Let's begin with a phenylalanine. It sits in a loop near the far end of the target's chain, one of three aromatic rings clustered there, and it offers a binder a broad greasy surface. Around it the site changes character: leucine and arginine on a neighboring helix, then a stretch of strands and loops dotted with charges and polar groups.

The target is a CS domain-containing protein from Babesia, and the sequence here may be one domain of it. CS domains are best known from partners of the chaperone Hsp90. The binder is a minibinder of 94 residues that lays two helices across the site. Nothing here has been made or tested in a laboratory: structures and binding effects alike are computed predictions.

Here is the target: MDSTLKATYNGTTKYYWQQNYEGITVYVDIPSGLKKGDIHVDFAPNRLSIRVGKDAEVKGELNYTVDTSECTWIIADGKLEVYLTKAIKGEVWNCVIKGDGTLNELDKEEDKKLMLLERFQKEHPGFDFSGADINGMVPEPRTFMKDN

And here is the binder we start from: SEEKRRMKKAISNAFFPIVMSTLYAFDEIREGIRAEYDRLIKEAQERGDEKEEARLVAEEVRRIRAATAVEFAILSGLEPLYIALMELADEIYQ

The predicted pose of the binder on its target:
């Protein structure tokens, strides 16, 4: 389940991103008239470099580590979509590139709940706490449980 | 039956705090590892030691994965006990 789509800047280049348990998706607009050959993406475990034409660049040190063998990119609907596979599944990223805008505390807590819930449900499906009493200790039962 | 529902609720109330405490404890362990390596990686970056930076990044990933594997083992051990008790409730209160 993907987080809310977020907007930020790397220098003067605006980009959007979202995350889920498996990874990060970065979206960069492609000006009309550019071809696939005008797009360059370089993946390293702790660095990312995106260039779209001559003027748009998203570059720097990643917030956390990616598995480069699983990272890829495509063009869809006039946008560059870059898929970063988290080296540590469920890790909550506060930004894509260090130095770019970070999540506020509300978004950080929401993303933390999503990652924890998704990992728990995938790894331990035999639990169903929908009937348990939860007196403010933890997230609502619906966020950790199957429907009855 | 109402008795079956009550028994299953009791089972869930017994397991839920243990599961949540485990999840939170390992989240804290992972945060501690990340904080330690963030400092070490920053120091290597400041002195331009790319080889040490790469080693530290890989080491951090290994340690986080190890902690997560222990967490998985604990919860995987609890899961069949929970299932067995829920099945027992079904057998007792038909």
């Amino acid at each position: 389940m993907d987080s809310t789509l977020k907007a930020t800047y790397n220098g003067t280049t605006k980009y959007y991103w979202q995350q889920n348990y498996e990874g990060i998706t970065v979206y960069v607009d492609i000006p009309s008239g550019l071809k696939k050959g005008d797009i360059h993406v370089d993946f390293a475990p702790n660095r990312l470099s995106i260039r779209v034409g001559k003027d748009a660049e998203v570059k720097g040190e990643l917030n956390y580590t990616v598995d480069t063998s699983e990272c890829t990119w495509i063009i869809a609907d006039g946008k560059l979509e870059v898929y970063l596979t988290k080296a540590i599944k469920g890790e909550v990223w506060n930004c894509v590139i260090k130095g770019d805008g970070t999540l506020n505390e509300l978004d950080k807590e929401e993303d933390k709940k999503l990652m924890l819930l998704e990992r728990f449900q995938k790894e331990h499906p035999g639990f169903d706490f929908s009937g348990a009493d939860i007196n403010g200790m933890v997230p609502e039962p619906r966020t950790f449980m199957k429907d009855n | 039956s109402e008795e079956k529902r009550r028994m299953k609720k009791a089972i869930s109330n017994a397991f839920f705090p243990i599961v949540m405490s485990t999840l939170y404890a390992f989240d804290e362990i992972r945060e501690g590892i990340r904080a330690e390596y963030d400092r070490l990686i920053k120091e290597a970056q400041e002195r331009g030691d790319e080889k040490e930076e790469a080693r530290l990044v890989a080491e951090e990933v290994r340690r986080i994965r190890a902690a997560t594997a222990v967490e998985f083992a604990i919860l995987s051990g609890l899961e069949p006990l929970y299932i067995a008790l829920m099945e027992l409730a079904d057998e007792i209160y038909q």

Our opening phenylalanine is the target's Phe129. In the starting model, the binder's Phe15, Phe16 and Val19 on helix 1, and Tyr82 on helix 2, all rest against it. Farther along, binder Arg34 pairs with target Glu91, and binder Glu71 pairs with target Arg119. We change the binder a little at a time, always judging against the working design, the best so far.

The first mutant carries four replacements: arginine in place of Lys4, leucine in place of Tyr24, serine in place of Ala25 and glycine in place of Glu28. When they are applied, contact with the target should persist about unchanged, so the working design stays as it was. All four sit on helix 1, but only position 24 has steady contacts. Tyr24 lies against target Val138; Leu24 turns to Lys113 and Leu116 instead. One nonpolar contact may simply stand in for another, though Phe16 and Met20 also lose their hold on Val138.

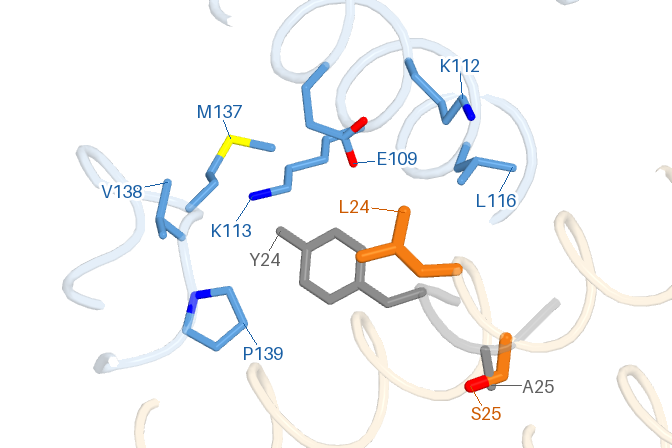
Leucine in place of Tyr24 and serine in place of Ala25, with the old side chains gray, the new ones orange and target residues including Leu116 and Val138 blue. Dashes in these pictures mark polar contacts in a single prediction; the discussion ignores those that don't recur across predictions.

Next, asparagine in place of Ser12, glutamate in place of Asp27 and asparagine in place of Thr68. This mutant binds the target better, probably, and all three replacements are carried forward. On helix 1, Ser12 touches target Ala132, while Asn12 reaches Phe129. Glu27 makes no steady contact, and Asn68, on helix 2, only grazes Ile88. Meanwhile Lys9 loses its salt bridge to Asp133, and Asn13 loses its hydrogen bonds there. The contacts don't explain the gain, and we can't say which replacement earns it.

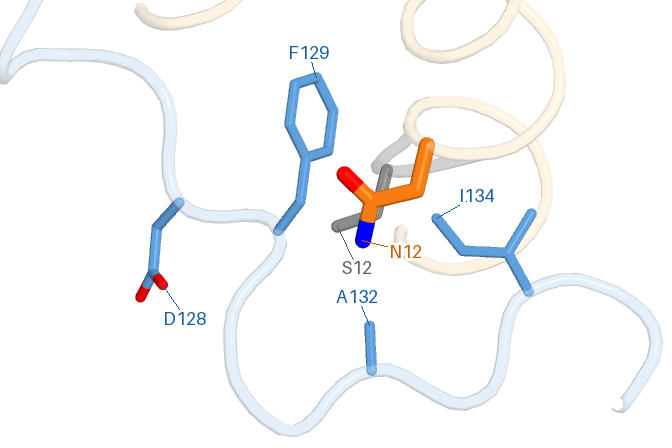
Asparagine in place of Ser12, near target residues Asp128, Phe129, Ala132 and Ile134.

Now a single replacement in the middle of helix 1: tyrosine in place of Ser21. The mutant is thought to leave this binder just as able to bind the target, and the serine stays. Ser21 has no steady contact to lose. Tyr21, much larger, manages only a light brush against target Phe144. A big ring probably adds little where it finds so little surface to cover.

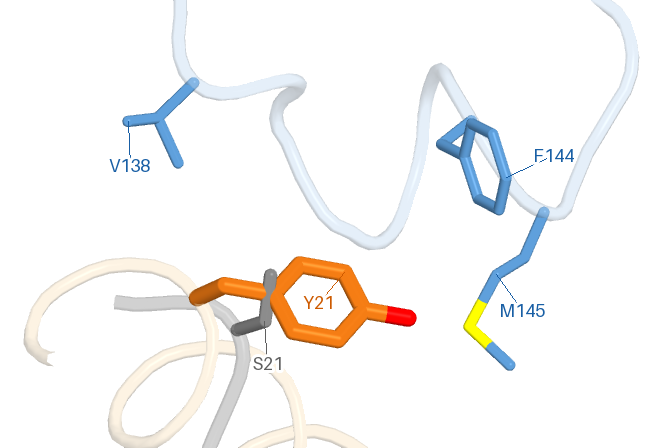
Tyrosine in place of Ser21, with target residues Val138, Phe144 and Met145.

We move to helix 2, and put lysine in place of Ile64. This replacement appears beneficial to binding, as far as the model can tell, and it joins the working design. Ile64 rests on target Ile88. Lys64 keeps that contact and adds a salt bridge to target Glu91. The likely reason is charge: isoleucine has nothing to offer an acidic neighbor, and lysine does. Around it, Arg34 gives up its contact with Glu91 but gains a hydrogen bond to the backbone of Asn63, and Glu31 loses a salt bridge to Lys112.

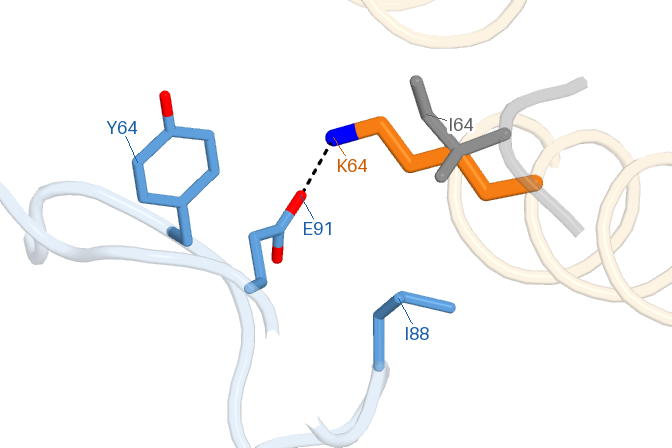
Lysine in place of Ile64, with target residues Tyr64, Ile88 and Glu91.

Four replacements come together in the next mutant: aspartate in place of Asn13, alanine in place of Ser21, phenylalanine in place of Leu23 and alanine in place of Lys51. Relative to the working design, they strengthen the predicted association with the target, and all four are kept. Positions 21 and 51 have no steady contact before or after, and Asn13 gives up only a faint touch on Asp133 and Ile134. Leu23, on helix 1, lies against target Leu116 and Phe120; Phe23 keeps Leu116 alone. Nearby, Met20 now meets Leu116 too, and Arg34 adds a hydrogen bond to Asn63. The larger ring may help cover Leu116, but the four changes can't be separated.

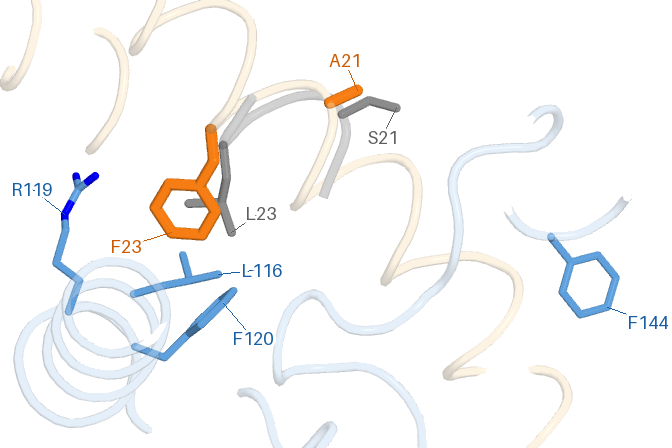
Phenylalanine in place of Leu23 and alanine in place of Ser21, near target residues Leu116, Arg119, Phe120 and Phe144.

What about glutamine in place of Glu79, on helix 2? Should this be made, recognition of the target is expected to continue essentially unaltered, so Glu79 remains. Glu79 hydrogen-bonds to target His124 and to the backbone of Gly126, and lies along Gly126 and Phe127. Gln79 lets go of His124 but keeps the rest. Glutamine is about as long as glutamate and still polar, which may be why losing the charge costs so little.

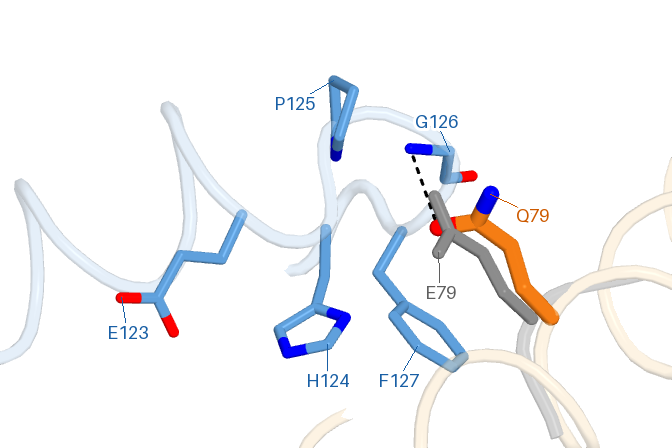
Glutamine in place of Glu79, with target residues Glu123, His124, Pro125, Gly126 and Phe127.

Back to position 12 on helix 1, this time with serine in place of Asn12. When this replacement is applied, predicted contact with the target should hold at about the same strength; the asparagine stays. Asn12 rests on Phe129, whereas Ser12 just grazes Phe129 and Asp128. Both are small and polar, and the site seems to accept either. That also makes it doubtful that Asn12 alone accounts for the earlier gain.

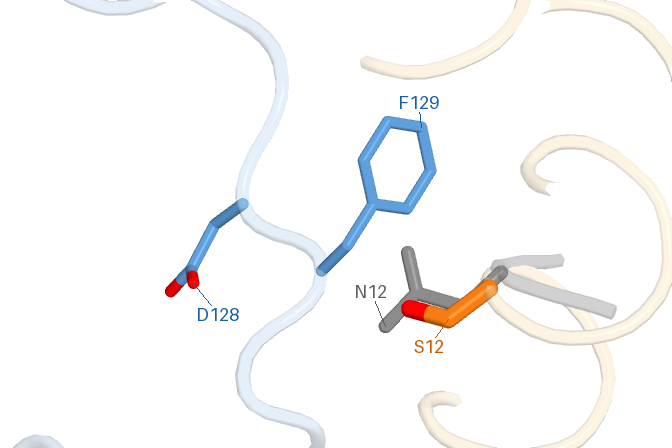
Serine in place of Asn12, beside target residues Asp128 and Phe129.

Position 23 comes up again, with tyrosine in place of Phe23. This mutant binds the target about equally, probably, and the phenylalanine is retained. Either ring lies against target Leu116. The two differ by one hydroxyl group, and since the aromatic face is preserved, so, it seems, is the contact that counts.

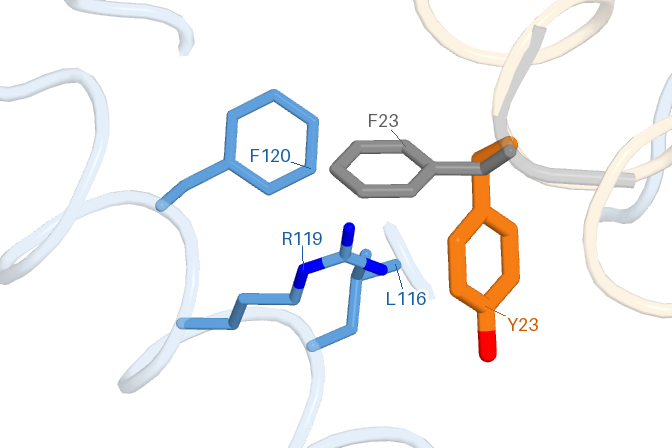
Tyrosine in place of Phe23, near target residues Leu116, Arg119 and Phe120.

The next mutant combines leucine in place of Phe23, lysine in place of Arg34, glutamate in place of Ala51 and valine in place of Lys64. It is thought to leave this binder far less able to bind the target, so none of it is kept. Leu23 swaps Leu116 for Phe120. Lys34 takes up a salt bridge to Glu91 but loses both of Arg34's hydrogen bonds at Asn63. Val64 still touches Ile88, without the salt bridge to Glu91. Glu53, itself unchanged, drops its contacts with Asn46 and Arg47. Lost polar pairing is a plausible cause, but the blame can't be divided.

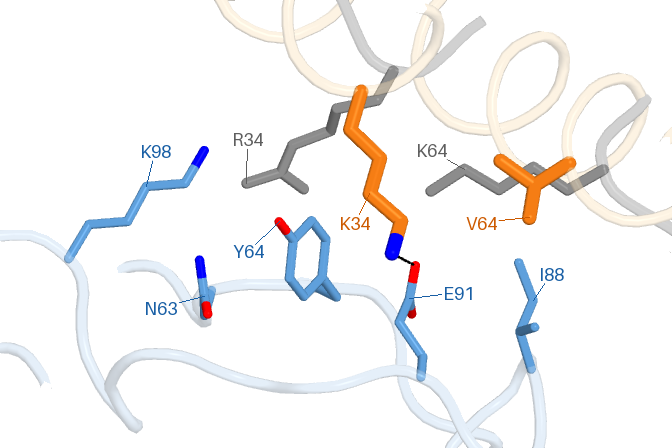
Lysine in place of Arg34 and valine in place of Lys64, with target residues Asn63, Tyr64, Ile88, Glu91 and Lys98.

Now take tyrosine in place of Phe16, methionine in place of Glu53 and tyrosine in place of Lys64. Together they appear strongly detrimental to binding in the prediction, and the working design stands. Tyr16 still lies on Phe129 and adds Val138. On helix 2, Glu53 holds Asn46 by a hydrogen bond and Arg47 by a salt bridge; Met53 has no steady contact at all. Tyr64 keeps Ile88 and loses Glu91. Methionine and tyrosine carry no charge, so neither can replace the salt bridges given up, which probably contributes. Arg34 also shifts from Asn63 to Glu91.

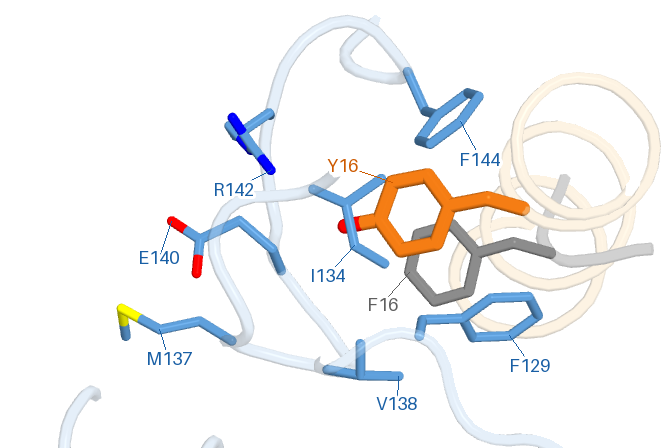
Tyrosine in place of Phe16, with target residues including Phe129, Ile134 and Val138.

Another group of four: isoleucine in place of Val19, lysine in place of Glu53, glutamine in place of Glu71 and aspartate in place of Glu79. Relative to the working design, this mutant greatly weakens the predicted association with the target, and it is set aside. Ile19 keeps all three phenylalanine contacts. Lys53 pairs with target Glu61 but forfeits Asn46 and Arg47. Gln71 only skims Arg119, where Glu71 made a salt bridge. Asp79, a shorter acid, is left with faint touches on His124 and Phe127. Three polar anchors on helix 2 weaken at once, a likely cause, though no single one can be blamed.

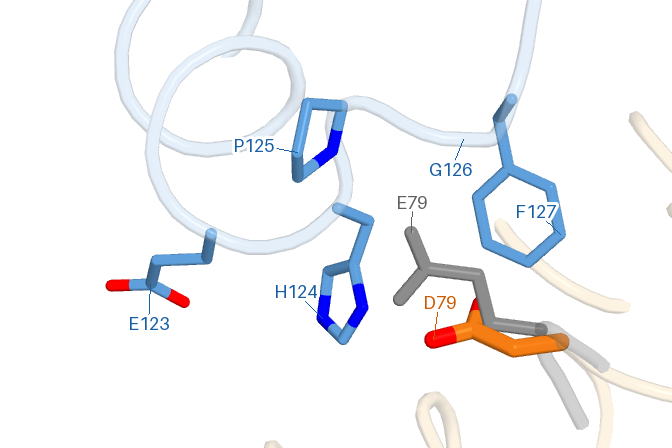
Aspartate in place of Glu79, with target residues Glu123, His124, Pro125, Gly126 and Phe127.

Next, lysine in place of Arg34, glycine in place of Asp38, histidine in place of Val57 and histidine in place of Lys64. Should these be made, recognition of the target will deteriorate, the model suggests, and the working design is unchanged. Lys34 again reaches Glu91 and loses Asn63. Gly38 drops a faint touch on Lys98. His57 gains a hydrogen bond to Asn46 but leaves Thr65. His64 keeps Ile88 without the salt bridge to Glu91. The lost hydrogen bonds at Asn63 may matter here, but four changes are tangled together.

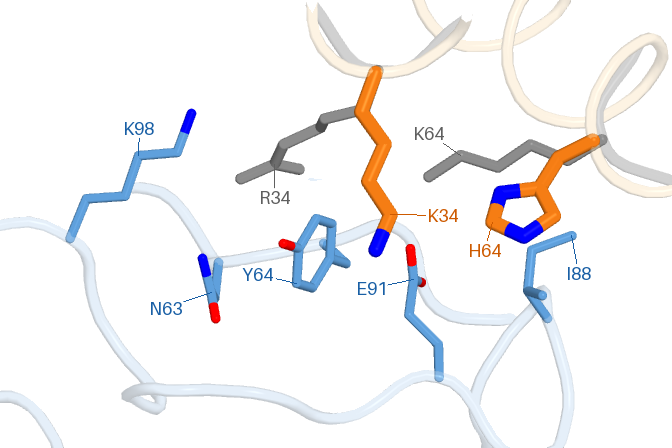
Lysine in place of Arg34 and histidine in place of Lys64, with target residues Asn63, Tyr64, Ile88, Glu91 and Lys98.

Toward the end of helix 1, we try arginine in place of Ile41. When this is applied, contact with the target should persist, with no clear change in predicted strength, and Ile41 stays. Ile41 only skims target Glu61. Arg41 forms a salt bridge with it, yet also comes near Lys98, which has the same charge. The attraction and the repulsion may roughly cancel.

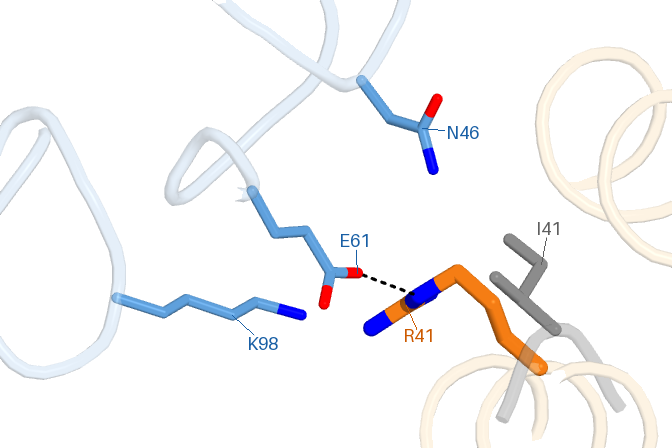
Arginine in place of Ile41, near target residues Asn46, Glu61 and Lys98.

Here is methionine in place of Phe16, with lysine in place of Arg30 and valine in place of Asp38. The mutant binds the target about equally, probably, and isn't adopted. Met16 keeps Phe129 and adds Ala132. Lys30, like Arg30, sits close to Arg119, positive beside positive. Val38 loses the faint touch on Lys98. Methionine is nonpolar too, which may be why Phe129 accepts it.

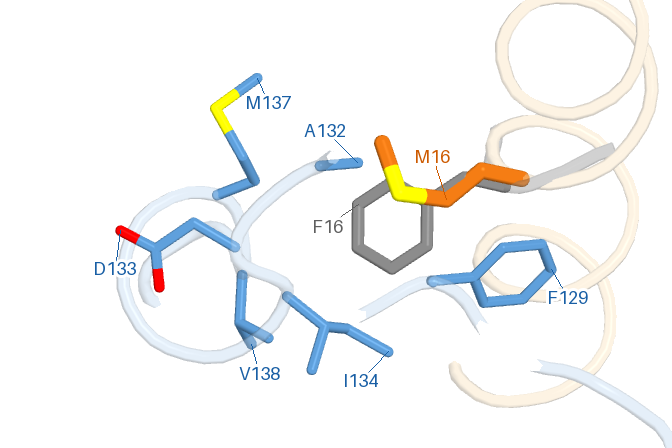
Methionine in place of Phe16, with target residues including Phe129, Ala132 and Val138.

The same position again, now alone: tryptophan in place of Phe16. This mutant is thought to leave the binder just as able to bind the target, so Phe16 remains. Trp16 holds on to Phe129 and reaches Ile134 as well. It is a larger aromatic, but the extra contact brings no clear gain, perhaps because Phe16 already covers what matters.

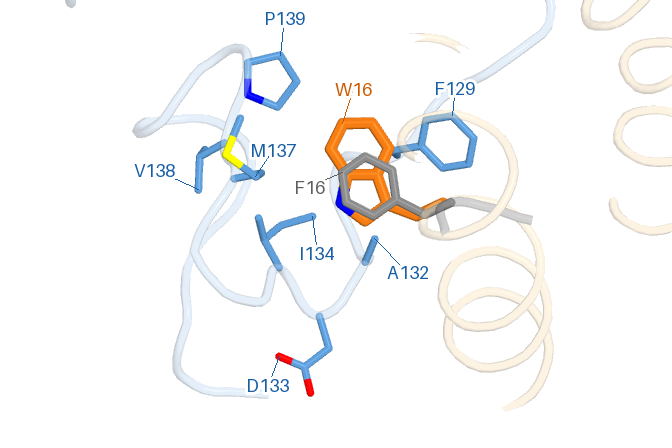
Tryptophan in place of Phe16, with target residues including Phe129, Ala132 and Ile134.

And then tyrosine in place of Phe16, leucine in place of Phe23, isoleucine in place of Val61 and aspartate in place of Asn68. The combination appears severely detrimental to binding, by prediction, and nothing is carried over. Tyr16 keeps Phe129 and adds Ile134. Leu23 trades Leu116 for Phe120. Ile61, on helix 2, leaves Thr65 and Ala87 for Ile88. Asp68 even gains a salt bridge to Arg119, opposite charges meeting. Yet Arg34 loses its hydrogen bonds at Asn63. The new salt bridge evidently doesn't make up for the rest, and the contacts don't tell us which replacement does the harm.

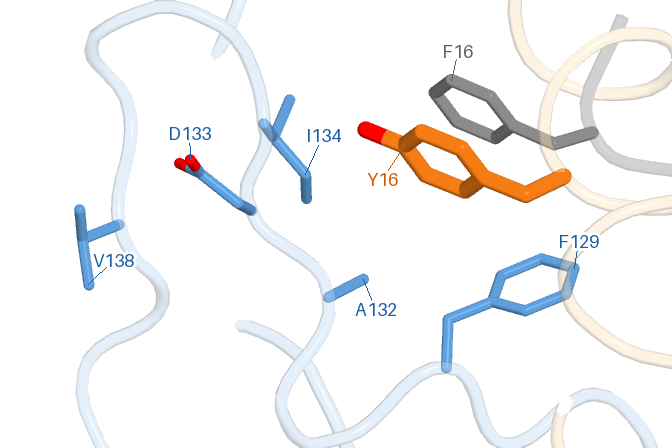
Tyrosine in place of Phe16, with target residues Phe129, Ala132, Asp133, Ile134 and Val138.

So the overall best is the working design as it stood after phenylalanine went in at position 23. It differs from the start by Asn12, Asp13, Ala21, Phe23, Glu27, Ala51, Lys64 and Asn68, and it is predicted to bind far better than the start.

The best design reads: SEEKRRMKKAINDAFFPIVMATFYAFEEIREGIRAEYDRLIKEAQERGDEAEEARLVAEEVRRKRAANAVEFAILSGLEPLYIALMELADEIYQ

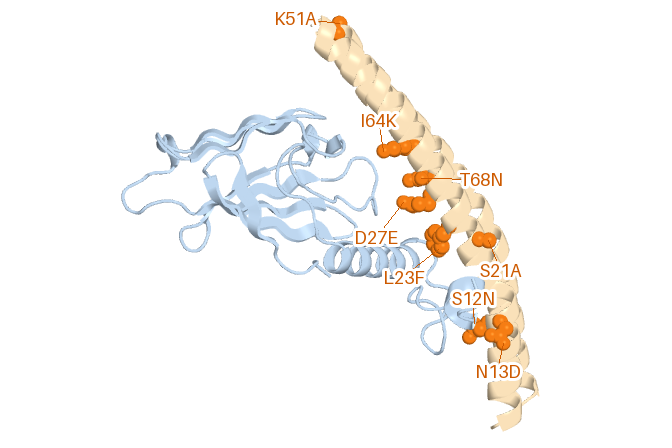
The whole final complex, target pale blue and binder pale orange, with the side chains that differ from the start shown as orange spheres.

What does this target want from a binder? Around Phe129, the predictions favor nonpolar bulk from helix 1. Position 16 accepts phenylalanine or tryptophan, and methionine too in company; tyrosine appears only in combinations that fail badly, so it remains in doubt. Position 19 wants a nonpolar side chain against the three phenylalanines. At position 23, an aromatic ring over Leu116 is favored, with or without a hydroxyl, while leucine appears only in weaker company.

Across the polar stretch, position 64 favors lysine, which covers Ile88 and pairs with Glu91. Valine, tyrosine and histidine all lose that pairing, though always alongside other changes. Arginine at position 34 looks valuable for its hydrogen bonds at Asn63: they are missing from every mutant predicted to be worse than the working design. That is a pattern, not proof of cause.

On helix 2, the predictions favor keeping glutamate at position 53, for Asn46 and Arg47, and at position 71, for Arg119. Position 79 wants a long polar side chain, glutamate or glutamine, to reach Gly126; the shorter aspartate is suspect. Positions 12 and 21 are forgiving. Above all, avoid trading away these polar anchors for one new contact elsewhere, because in these predictions a single added salt bridge doesn't reliably pay for what is lost.